# Designing a nanobody against a Gossypium pentacotripeptide-repeat region

The target is the pentacotripeptide-repeat region of a PRORP domain-containing protein from Gossypium.

Target sequence: MLIAFAQHSQTEKVFDLFKQMEGLGIKPNFITFLCVLYACSHTGLVEKGQHYFELMKEYGIEPGGQHYASLVDLFGRAVKLQEALSIIREMPIRPTESVWKAFLTGCRLHGNTELADYAADRIFELGPELRFACVII

Starting nanobody, numbered sequentially along its chain: QVQLVESGGGLVQPGGSLRLSCAASGFTISDALMYWVRQAPGKGPEWLSHMFDGGSSIKYTDSVKGRFTISRDNAKNTLYLQMNSLKPDDTAVYYCVALLFDDRLETYWGQGTQVTVSS

The two are predicted to dock like this:
């Protein structure tokens, strides 16, 4: 339910459902926070995105690569490239390809070629995923 | 429609040279992050080299540095990999890979071209 709403740009419904879950005593989980962070990044809601990211940690749920990628995407598109970079450098897990791609996109959108090169180098260092069997389109 | 077509593979003796080509269509290669990747039998894929137009970055993995050269011809919308001093360990399928910056950071893969280095 929540993933479908986030993917179809029905962000108010995502936030309302989250509040209903809390009101009913239903604990948000790893996927719940992925959905709300995706909704925030899709709509440019920087303050909400930061709020839900901190709330996730208050619930004792460790953010994963895609949570960090959504947060980096949100800050990168908001022309907060140094904050996005700080998030990447301080995250307790190895930055994923999705995290660096999100940062790279922000760098390209705002013409920061030095940071774009840096991000591209980090993607190169990660190495390729096993995609040979699944995707040629 | 994005398409990447590799060519130039084949059988070559150790110490020989080959030039791989990757003809791109549906996008302009100077606007993308371009990679060469190889996959040897029984091994995982390996990034070999990338070329990033936005920052003029060219990088190579250590195993090919000094022997392989990535380049492009923007007029032909074609990426190249010049491979010199080839070794049996270079035997693999070689892929051209593109990362576009349009909507989603999707990667596109060509069909691959076989390179075999043997006596």
């Amino acid at each position: 339910m929540l993933i479908a709403f986030a993917q179809h740009s029905q962000t108010e419904k995502v936030f309302d459902l989250f509040k209903q879950m809390e009101g009913l005593g239903i604990k948000p989980n790893f996927i719940t926070f992925l959905c709300v962070l995706y909704a925030c990044s899709h709509t440019g809601l920087v303050e909400k995105g930061q709020h839900y990211f901190e709330l996730m940690k208050e619930y004792g749920i460790e953010p994963g690569g895609q949570h960090y990628a959504s947060l980096v995407d949100l800050f990168g598109r908001a022309v907060k490239l140094q904050e996005a970079l700080s998030i990447i450098r301080e995250m307790p897990i190895r930055p994923t390809e999705s995290v660096w791609k999100a940062f790279l996109t922000g760098c390209r959108l705002h013409g920061n070629t030095e940071l774009a090169d840096y991000a591209a180098d980090r993607i190169f260092e990660l190495g390729p995923e096993l995609r040979f069997a699944c995707v040629i389109i | 429609q994005v398409q990447l077509v590799e060519s130039g593979g084949g059988l070559v003796q150790p110490g020989g040279s080959l030039r791989l080509s990757c003809a791109a269509s549906g996008f302009t290669i100077s606007d993308a992050l371009m990679y060469w990747v190889r996959q040897a039998p029984g091994k995982g894929p390996e990034w070999l080299s990338h070329m990033f137009d936005g920052g003029s970055s060219i990088k190579y993995t250590d195993s090919v540095k000094g022997r392989f050269t990535i380049s492009r011809d923007n007029a032909k919308n074609t990426l190249y990999l010049q491979m010199n001093s080839l070794k049996p360990d270079d035997t693999a399928v070689y892929y051209c890979v593109a990362l576009l910056f349009d909507d989603r950071l999707e990667t596109y893969w060509g069909q691959g071209t076989q390179v075999t280095v043997s006596s």

All structures here are computer models, and all binding outcomes are predictions drawn from them.

## Candidate 1

Problem: The binder takes Ser57Glu in CDR2 and Tyr108Arg in CDR3. Ser57 hydrogen-bonds to target Asp121, while Tyr108 has no lasting contact. Is this variant predicted to bind worse than the starting design?

Solution: Yes, it is worse, and the starting design remains the running best. No reliable pose emerges. Glutamate may be repelled by target Asp117 and Asp121, though Arg108 in the binder could also contribute.

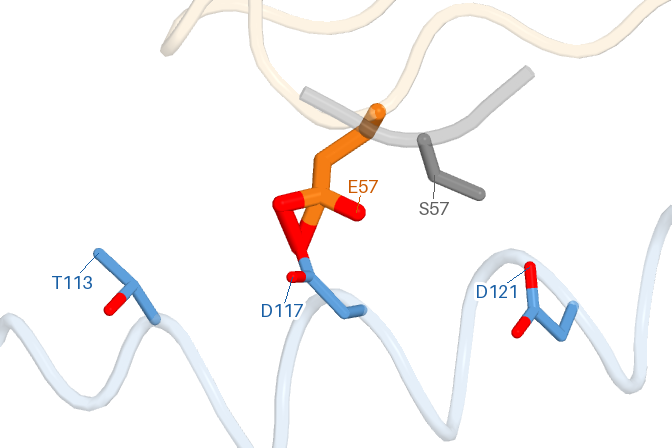
Ser57Glu near target Thr113, Asp117 and Asp121, with the old side chain gray, the new one orange and target residues blue. Throughout, dashed lines are the polar contacts of just the one model drawn; a bond that most other predictions lack is treated as absent in the text.

## Candidate 2

Problem: Binder Tyr35 (CDR1) and His50 (CDR2) rest on target Phe124, and binder Phe52 (CDR2) on Leu104, Arg108, Ala116 and Asp117. True or false: Tyr35Val, His50Tyr and Phe52Leu together change predicted binding very little.

Solution: True, and the mutations are not kept. Val35 loses contact and Leu52 retains only target Leu104 and Ala116, but Tyr50 adds packing on Ala120 and a hydrogen bond to Asp121. Gains and losses may cancel.

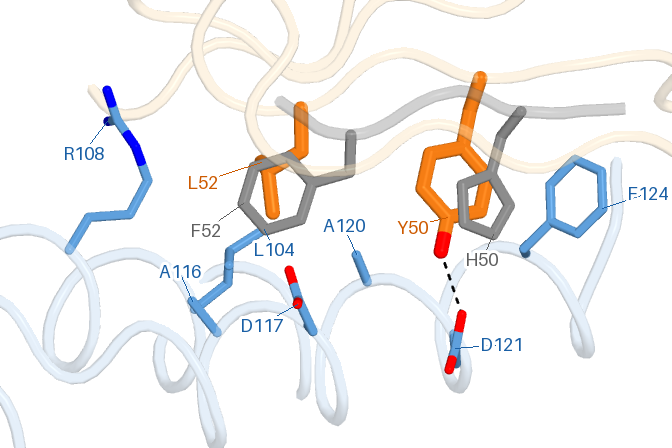
Phe52Leu and His50Tyr with target Leu104, Arg108, Ala116, Asp121 and Phe124.

## Candidate 3

Problem: In CDR3, Asp103 grazes target Arg77, while Leu105 packs on target Thr105 and bonds through its backbone to Lys101. In which direction do Asp103Trp and Leu105Lys push predicted binding?

Solution: Upward, giving a new running best. The pose shifts, and Trp103 nestles among target Gln66, Ala69, Ser70, Asp73, Ser98, Lys101 and Ala102, hydrogen-bonding to Asp73. Lys105 keeps only the backbone bond. Burying the large ring probably helps, although neither mutation is tested alone.

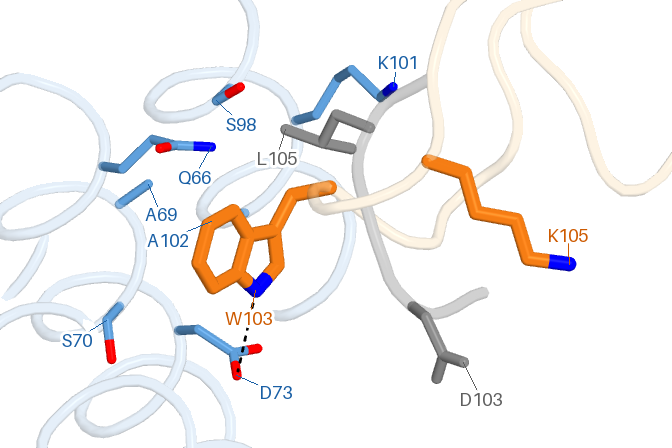
Asp103Trp and Leu105Lys near target Gln66, Asp73, Ser98 and Lys101, with the old binder laid onto the new pose.

## Candidate 4

Problem: Binder Phe52 now lies against target Arg108, Ala116 and Ala120. Binder Arg104 touches target Tyr38 and hydrogen-bonds to His42, close to the like-charged Arg77. Is the Phe52Ser, Arg104Lys variant predicted to bind worse than the running best?

Solution: Yes, far worse, and it is discarded. The model finds no convincing placement. Serine likely leaves a hydrophobic patch uncovered, while lysine retains the positive charge.

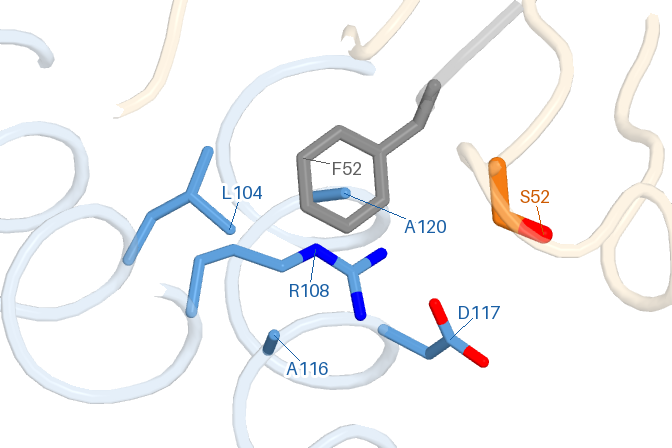
Phe52Ser with target Leu104, Arg108, Ala116, Asp117 and Ala120.

## Candidate 5

Problem: Binder Ser57 now only brushes target Asp117 and Asp121, and Glu106 in CDR3 brushes target Cys134. True or false: Ser57Glu with Glu106Thr leaves predicted binding almost unchanged.

Solution: False; binding deteriorates sharply, so the running best stands. Again the pose is uncertain. Glu57 is common to this candidate and the first, strengthening the suspicion of charge repulsion.

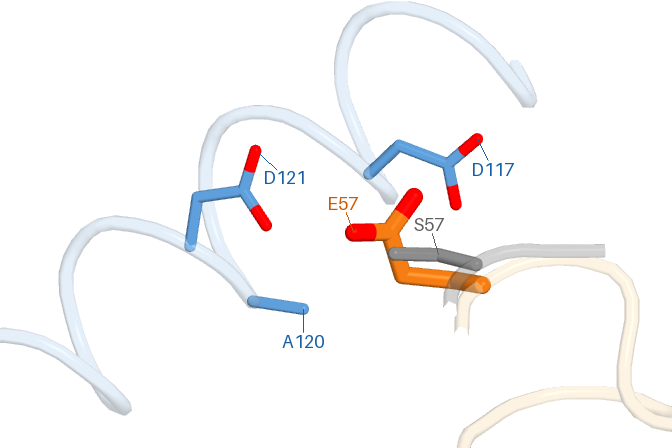
Ser57Glu near target Asp117, Ala120 and Asp121, laid onto the earlier design's pose.

## Candidate 6

Problem: In CDR3, Phe101 packs on target Leu104 and Arg108 and bonds through its backbone to Thr105. Binder Thr107 hydrogen-bonds to target Glu97. Which way do Phe101Leu and Thr107Asn move predicted binding?

Solution: Upward, and both are carried forward. Leu101 preserves the contacts, so a ring seems unnecessary there. Asn107, whose amide can donate and accept hydrogen bonds, links target Glu97 and Lys101. Binder Leu100 also gains a backbone bond to that lysine, and these additions may explain the gain.

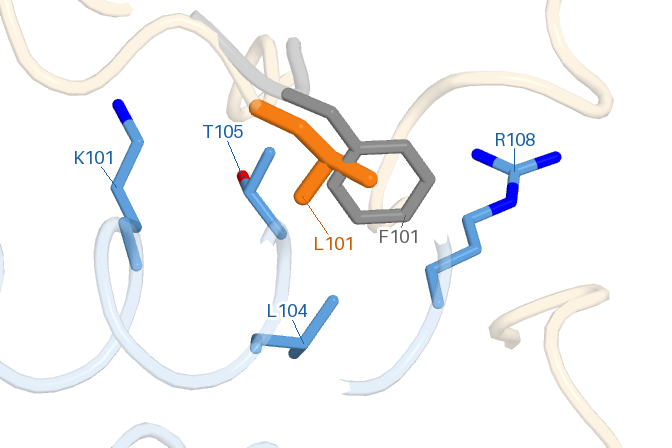
Phe101Leu with target Lys101, Leu104, Thr105 and Arg108.

## Candidate 7

Problem: Binder Phe52 contacts target Leu104 and Ala116, and Trp103 fills the pocket around target Ala69, Asp73 and Ser98. Is the Phe52Glu, Trp103His variant predicted to bind worse than the running best?

Solution: Yes, much worse, and it is dropped. Glu52 forms a salt bridge with target Arg108 but sits near the negative Asp117. His103 no longer reaches much of the pocket. Repulsion and lost packing plausibly outweigh the bridge.

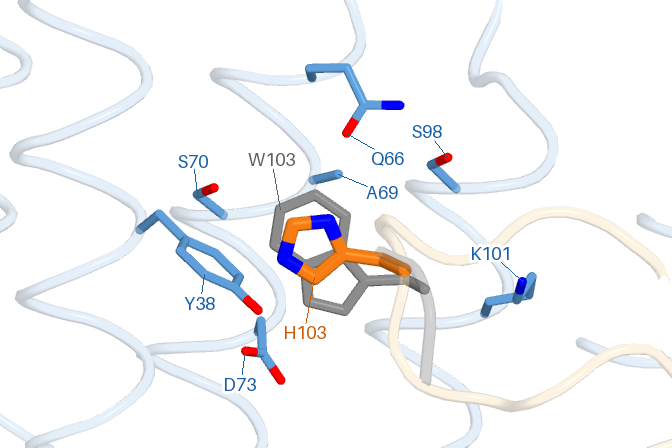
Trp103His with target Tyr38, Gln66, Ala69, Asp73 and Ser98.

## Candidate 8

Problem: Binder Tyr35 rests on target Phe124, Ser57 touches target Asp117, and Arg104 hydrogen-bonds to target His42 near Arg77. True or false: Tyr35Glu, Ser57His and Arg104Ser barely alter predicted binding.

Solution: False; binding improves, and this becomes the running best. In a shifted pose, Glu35 forms a salt bridge with target Arg131. His57 covers target Asp117, Ala120 and Asp121, hydrogen-bonding to the last. Ser104 touches target Tyr38, and binder Asp102 takes over the bond to His42. Better charge matching may underlie the combined gain.

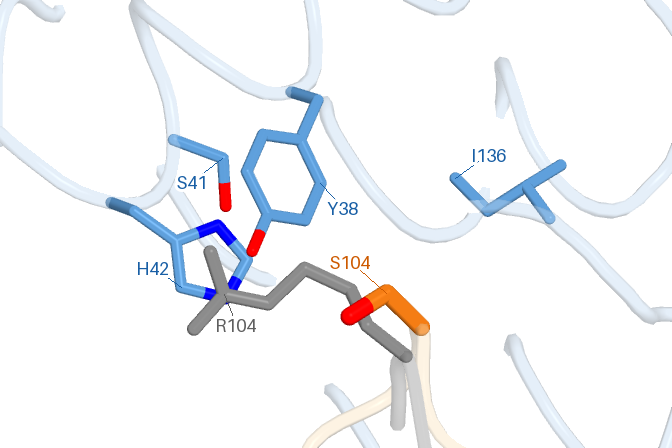
Arg104Ser with target Tyr38, Ser41, His42 and Ile136.

## Candidate 9

Problem: The backbone of Ser30 in CDR1 bonds to target Arg108, and binder Asn107 hydrogen-bonds to target Glu97. In which direction do Ser30Thr and Asn107Thr push predicted binding?

Solution: Nowhere; it stays about level, and the running best is retained. Thr30 keeps the backbone bond, while Thr107 bonds to target Lys101 instead. Exchanging similar polar groups may cost little, despite some backbone bonds lost elsewhere.

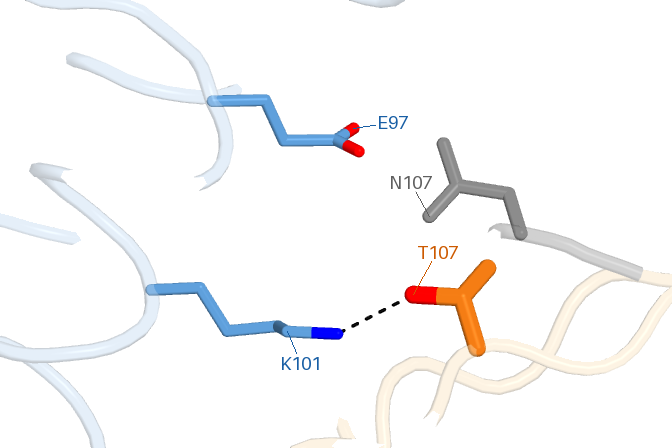
Asn107Thr with target Glu97 and Lys101.

## Candidate 10

Problem: Binder Ser104 touches target Tyr38, and the backbone of Lys105 bonds to target Lys101. Is the Ser104Tyr, Lys105Pro variant expected to bind worse than the running best?

Solution: Yes, far worse, so neither mutation stays. Tyr104 reaches target Ile3 and Gln7 and bonds to Lys101, but Pro105 hardly makes contact. Binder Asp102 and Trp103 lose their bonds to target His42 and Ser41. Rigid proline, bulky tyrosine or both may distort the loop.

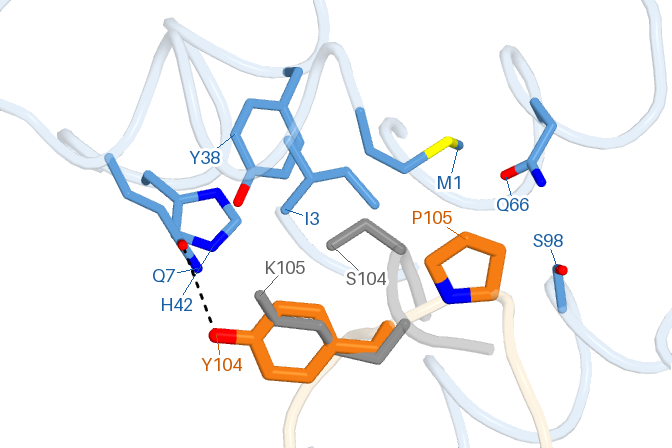
Ser104Tyr and Lys105Pro with target Ile3, Gln7, Tyr38, Gln66 and Ser98.

## Candidate 11

Problem: Ala32 in CDR1 grazes target Arg108, binder His57 covers target Asp117, Ala120 and Asp121, and the backbone of Leu100 bonds to target Lys101. True or false: Ala32Asp, His57Tyr and Leu100Gln have little effect on predicted binding.

Solution: False; binding improves, and all three are adopted. Tyr57 keeps the packing and bonds to both the side chain and backbone of target Asp121. Asp32 has no stable contact, and Gln100 keeps the backbone bond. Tyrosine is the likeliest contributor, though it is not isolated.

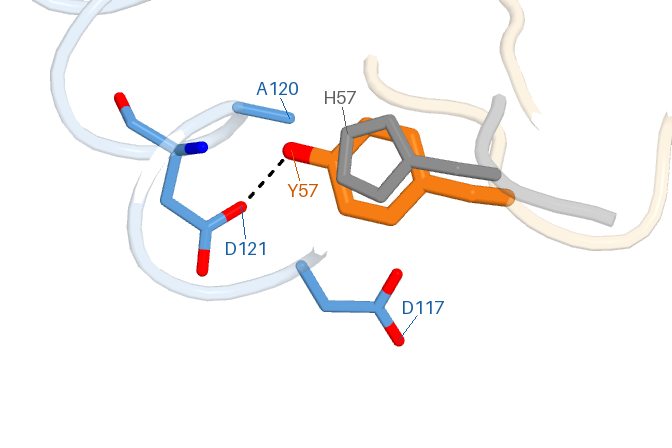
His57Tyr with target Asp117, Ala120 and Asp121.

## Candidate 12

Problem: Binder Phe52 packs on target Leu104 and Arg108, and Leu99 in CDR3 on target Lys101 and Ile123. Which way do Phe52Trp and Leu99Gly send predicted binding?

Solution: Downward, leaving the running best in place. Trp52 spreads over target Arg108, Ala116, Asp117 and Ala120 but leaves Leu104. Gly99 offers only a backbone bond to target Lys101. Lost hydrophobic packing and a more flexible loop may be responsible.

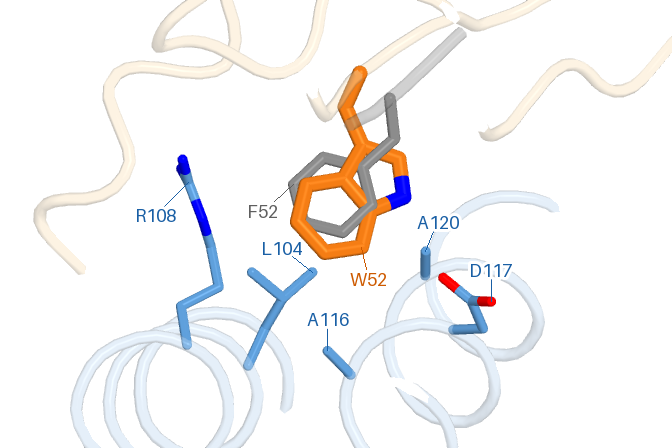
Phe52Trp with target Leu104, Arg108, Ala116, Asp117 and Ala120.

## Candidate 13

Problem: Lys59 in CDR2 forms a salt bridge with target Asp121 and lies on Phe124. Binder Asn107 bonds to target Glu97 and Lys101. Is the Lys59Met, Asn107Gln variant predicted to bind worse than the running best?

Solution: Yes, by a wide margin, and it is set aside. No dependable pose is found. Methionine cannot form the salt bridge, and the longer glutamine may misplace its amide.

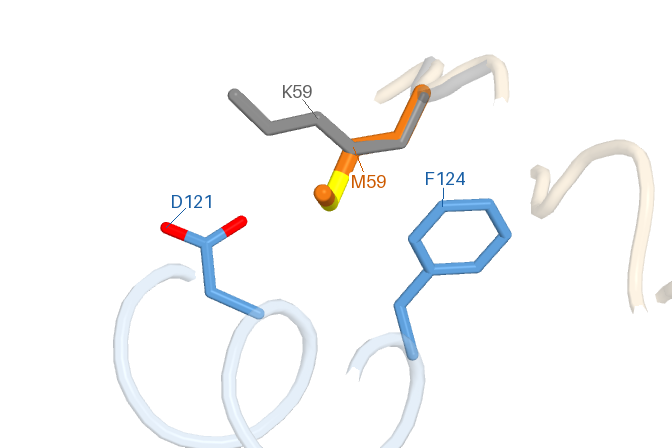
Lys59Met near target Asp121 and Phe124, laid onto the earlier design's pose.

## Candidate 14

Problem: The backbone of Asp31 in CDR1 bonds to target Arg108. Binder Phe52 covers target Leu104 and Arg108, and Asn107 links target Glu97 and Lys101. True or false: Asp31Asn, Phe52Ala and Asn107Gln scarcely change predicted binding.

Solution: False; binding deteriorates greatly, and the running best holds. The placement is again unresolved. Alanine probably sacrifices packing, though Gln107 recurs and the lost negative charge near target Arg108 may matter too.

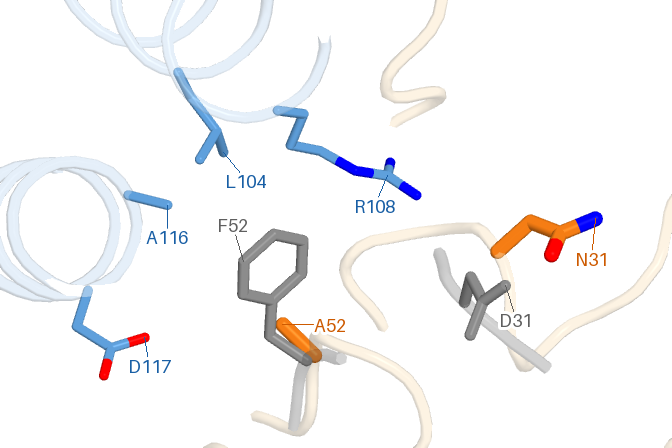
Phe52Ala and Asp31Asn near target Leu104, Arg108, Ala116 and Asp117, laid onto the earlier design's pose.

## Candidate 15

Problem: Binder His50 touches target Ala120 and Phe124, bonding to the former's backbone. Phe52 covers target Leu104 and Arg108, and Trp103 fills its pocket, bonding to target Ser41 and Ser98. In which direction do His50Met, Phe52Val and Trp103Asn push predicted binding?

Solution: Downward, so none is kept. Met50 packs on target Ile123 and Phe124 without the hydrogen bond, and Val52 only skims Ala120. Asn103 bonds to target Ser98 and Lys101 but vacates most of the pocket. These bonds apparently cannot replace the lost packing.

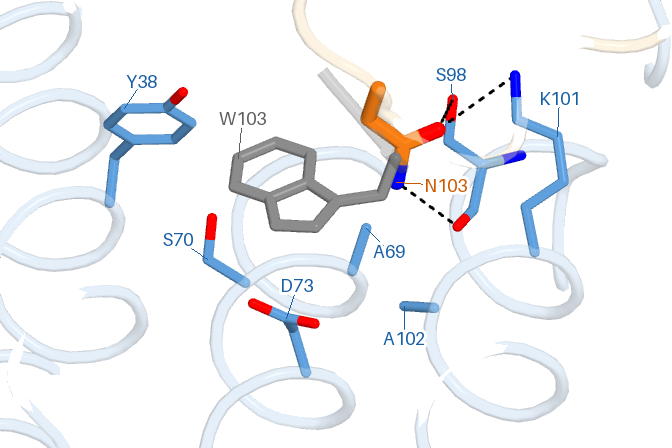
Trp103Asn with target Tyr38, Ala69, Asp73, Ser98 and Lys101.

## What this target wants

The overall best is candidate 11, which also carries the mutations of candidates 3, 6 and 8. It is predicted to bind far better than the start, with a confidently modelled interface.

Final sequence: QVQLVESGGGLVQPGGSLRLSCAASGFTISDDLMEWVRQAPGKGPEWLSHMFDGGSYIKYTDSVKGRFTISRDNAKNTLYLQMNSLKPDDTAVYYCVALQLDWSKENYWGQGTQVTVSS

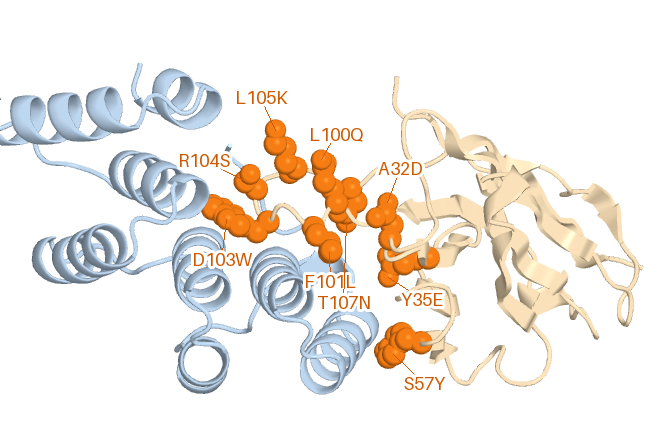
The final complex, with the target pale blue, the binder pale orange and side chains that differ from the start as orange spheres.

Because mutations came in groups, individual roles are inferred. The predictions favor a large aromatic, tryptophan, at binder position 103, filling the pocket lined by target Tyr38, Ala69, Asp73 and Ser98. They favor medium-to-large hydrophobic residues against target Leu104 and Ile123, supplied by binder Phe52, Leu99 and Leu101. Framework Pro45, Trp47 and Trp109 cover target Phe132.

Around target Ala120, Asp121 and Phe124, they favor hydrogen-bonding rings at binder positions 50 and 57 and a positive Lys59. Elsewhere, binder Glu35 suits target Arg131, a small Ser104 suits Tyr38, and a short polar residue at 107 suits Glu97 and Lys101.

The predictions disfavor acidic side chains at binder positions 52 and 57, small residues at 52, shrinking Trp103 and removing the charge of Lys59. Gly99, Pro105 and Gln107 also appear only in candidates predicted to bind worse.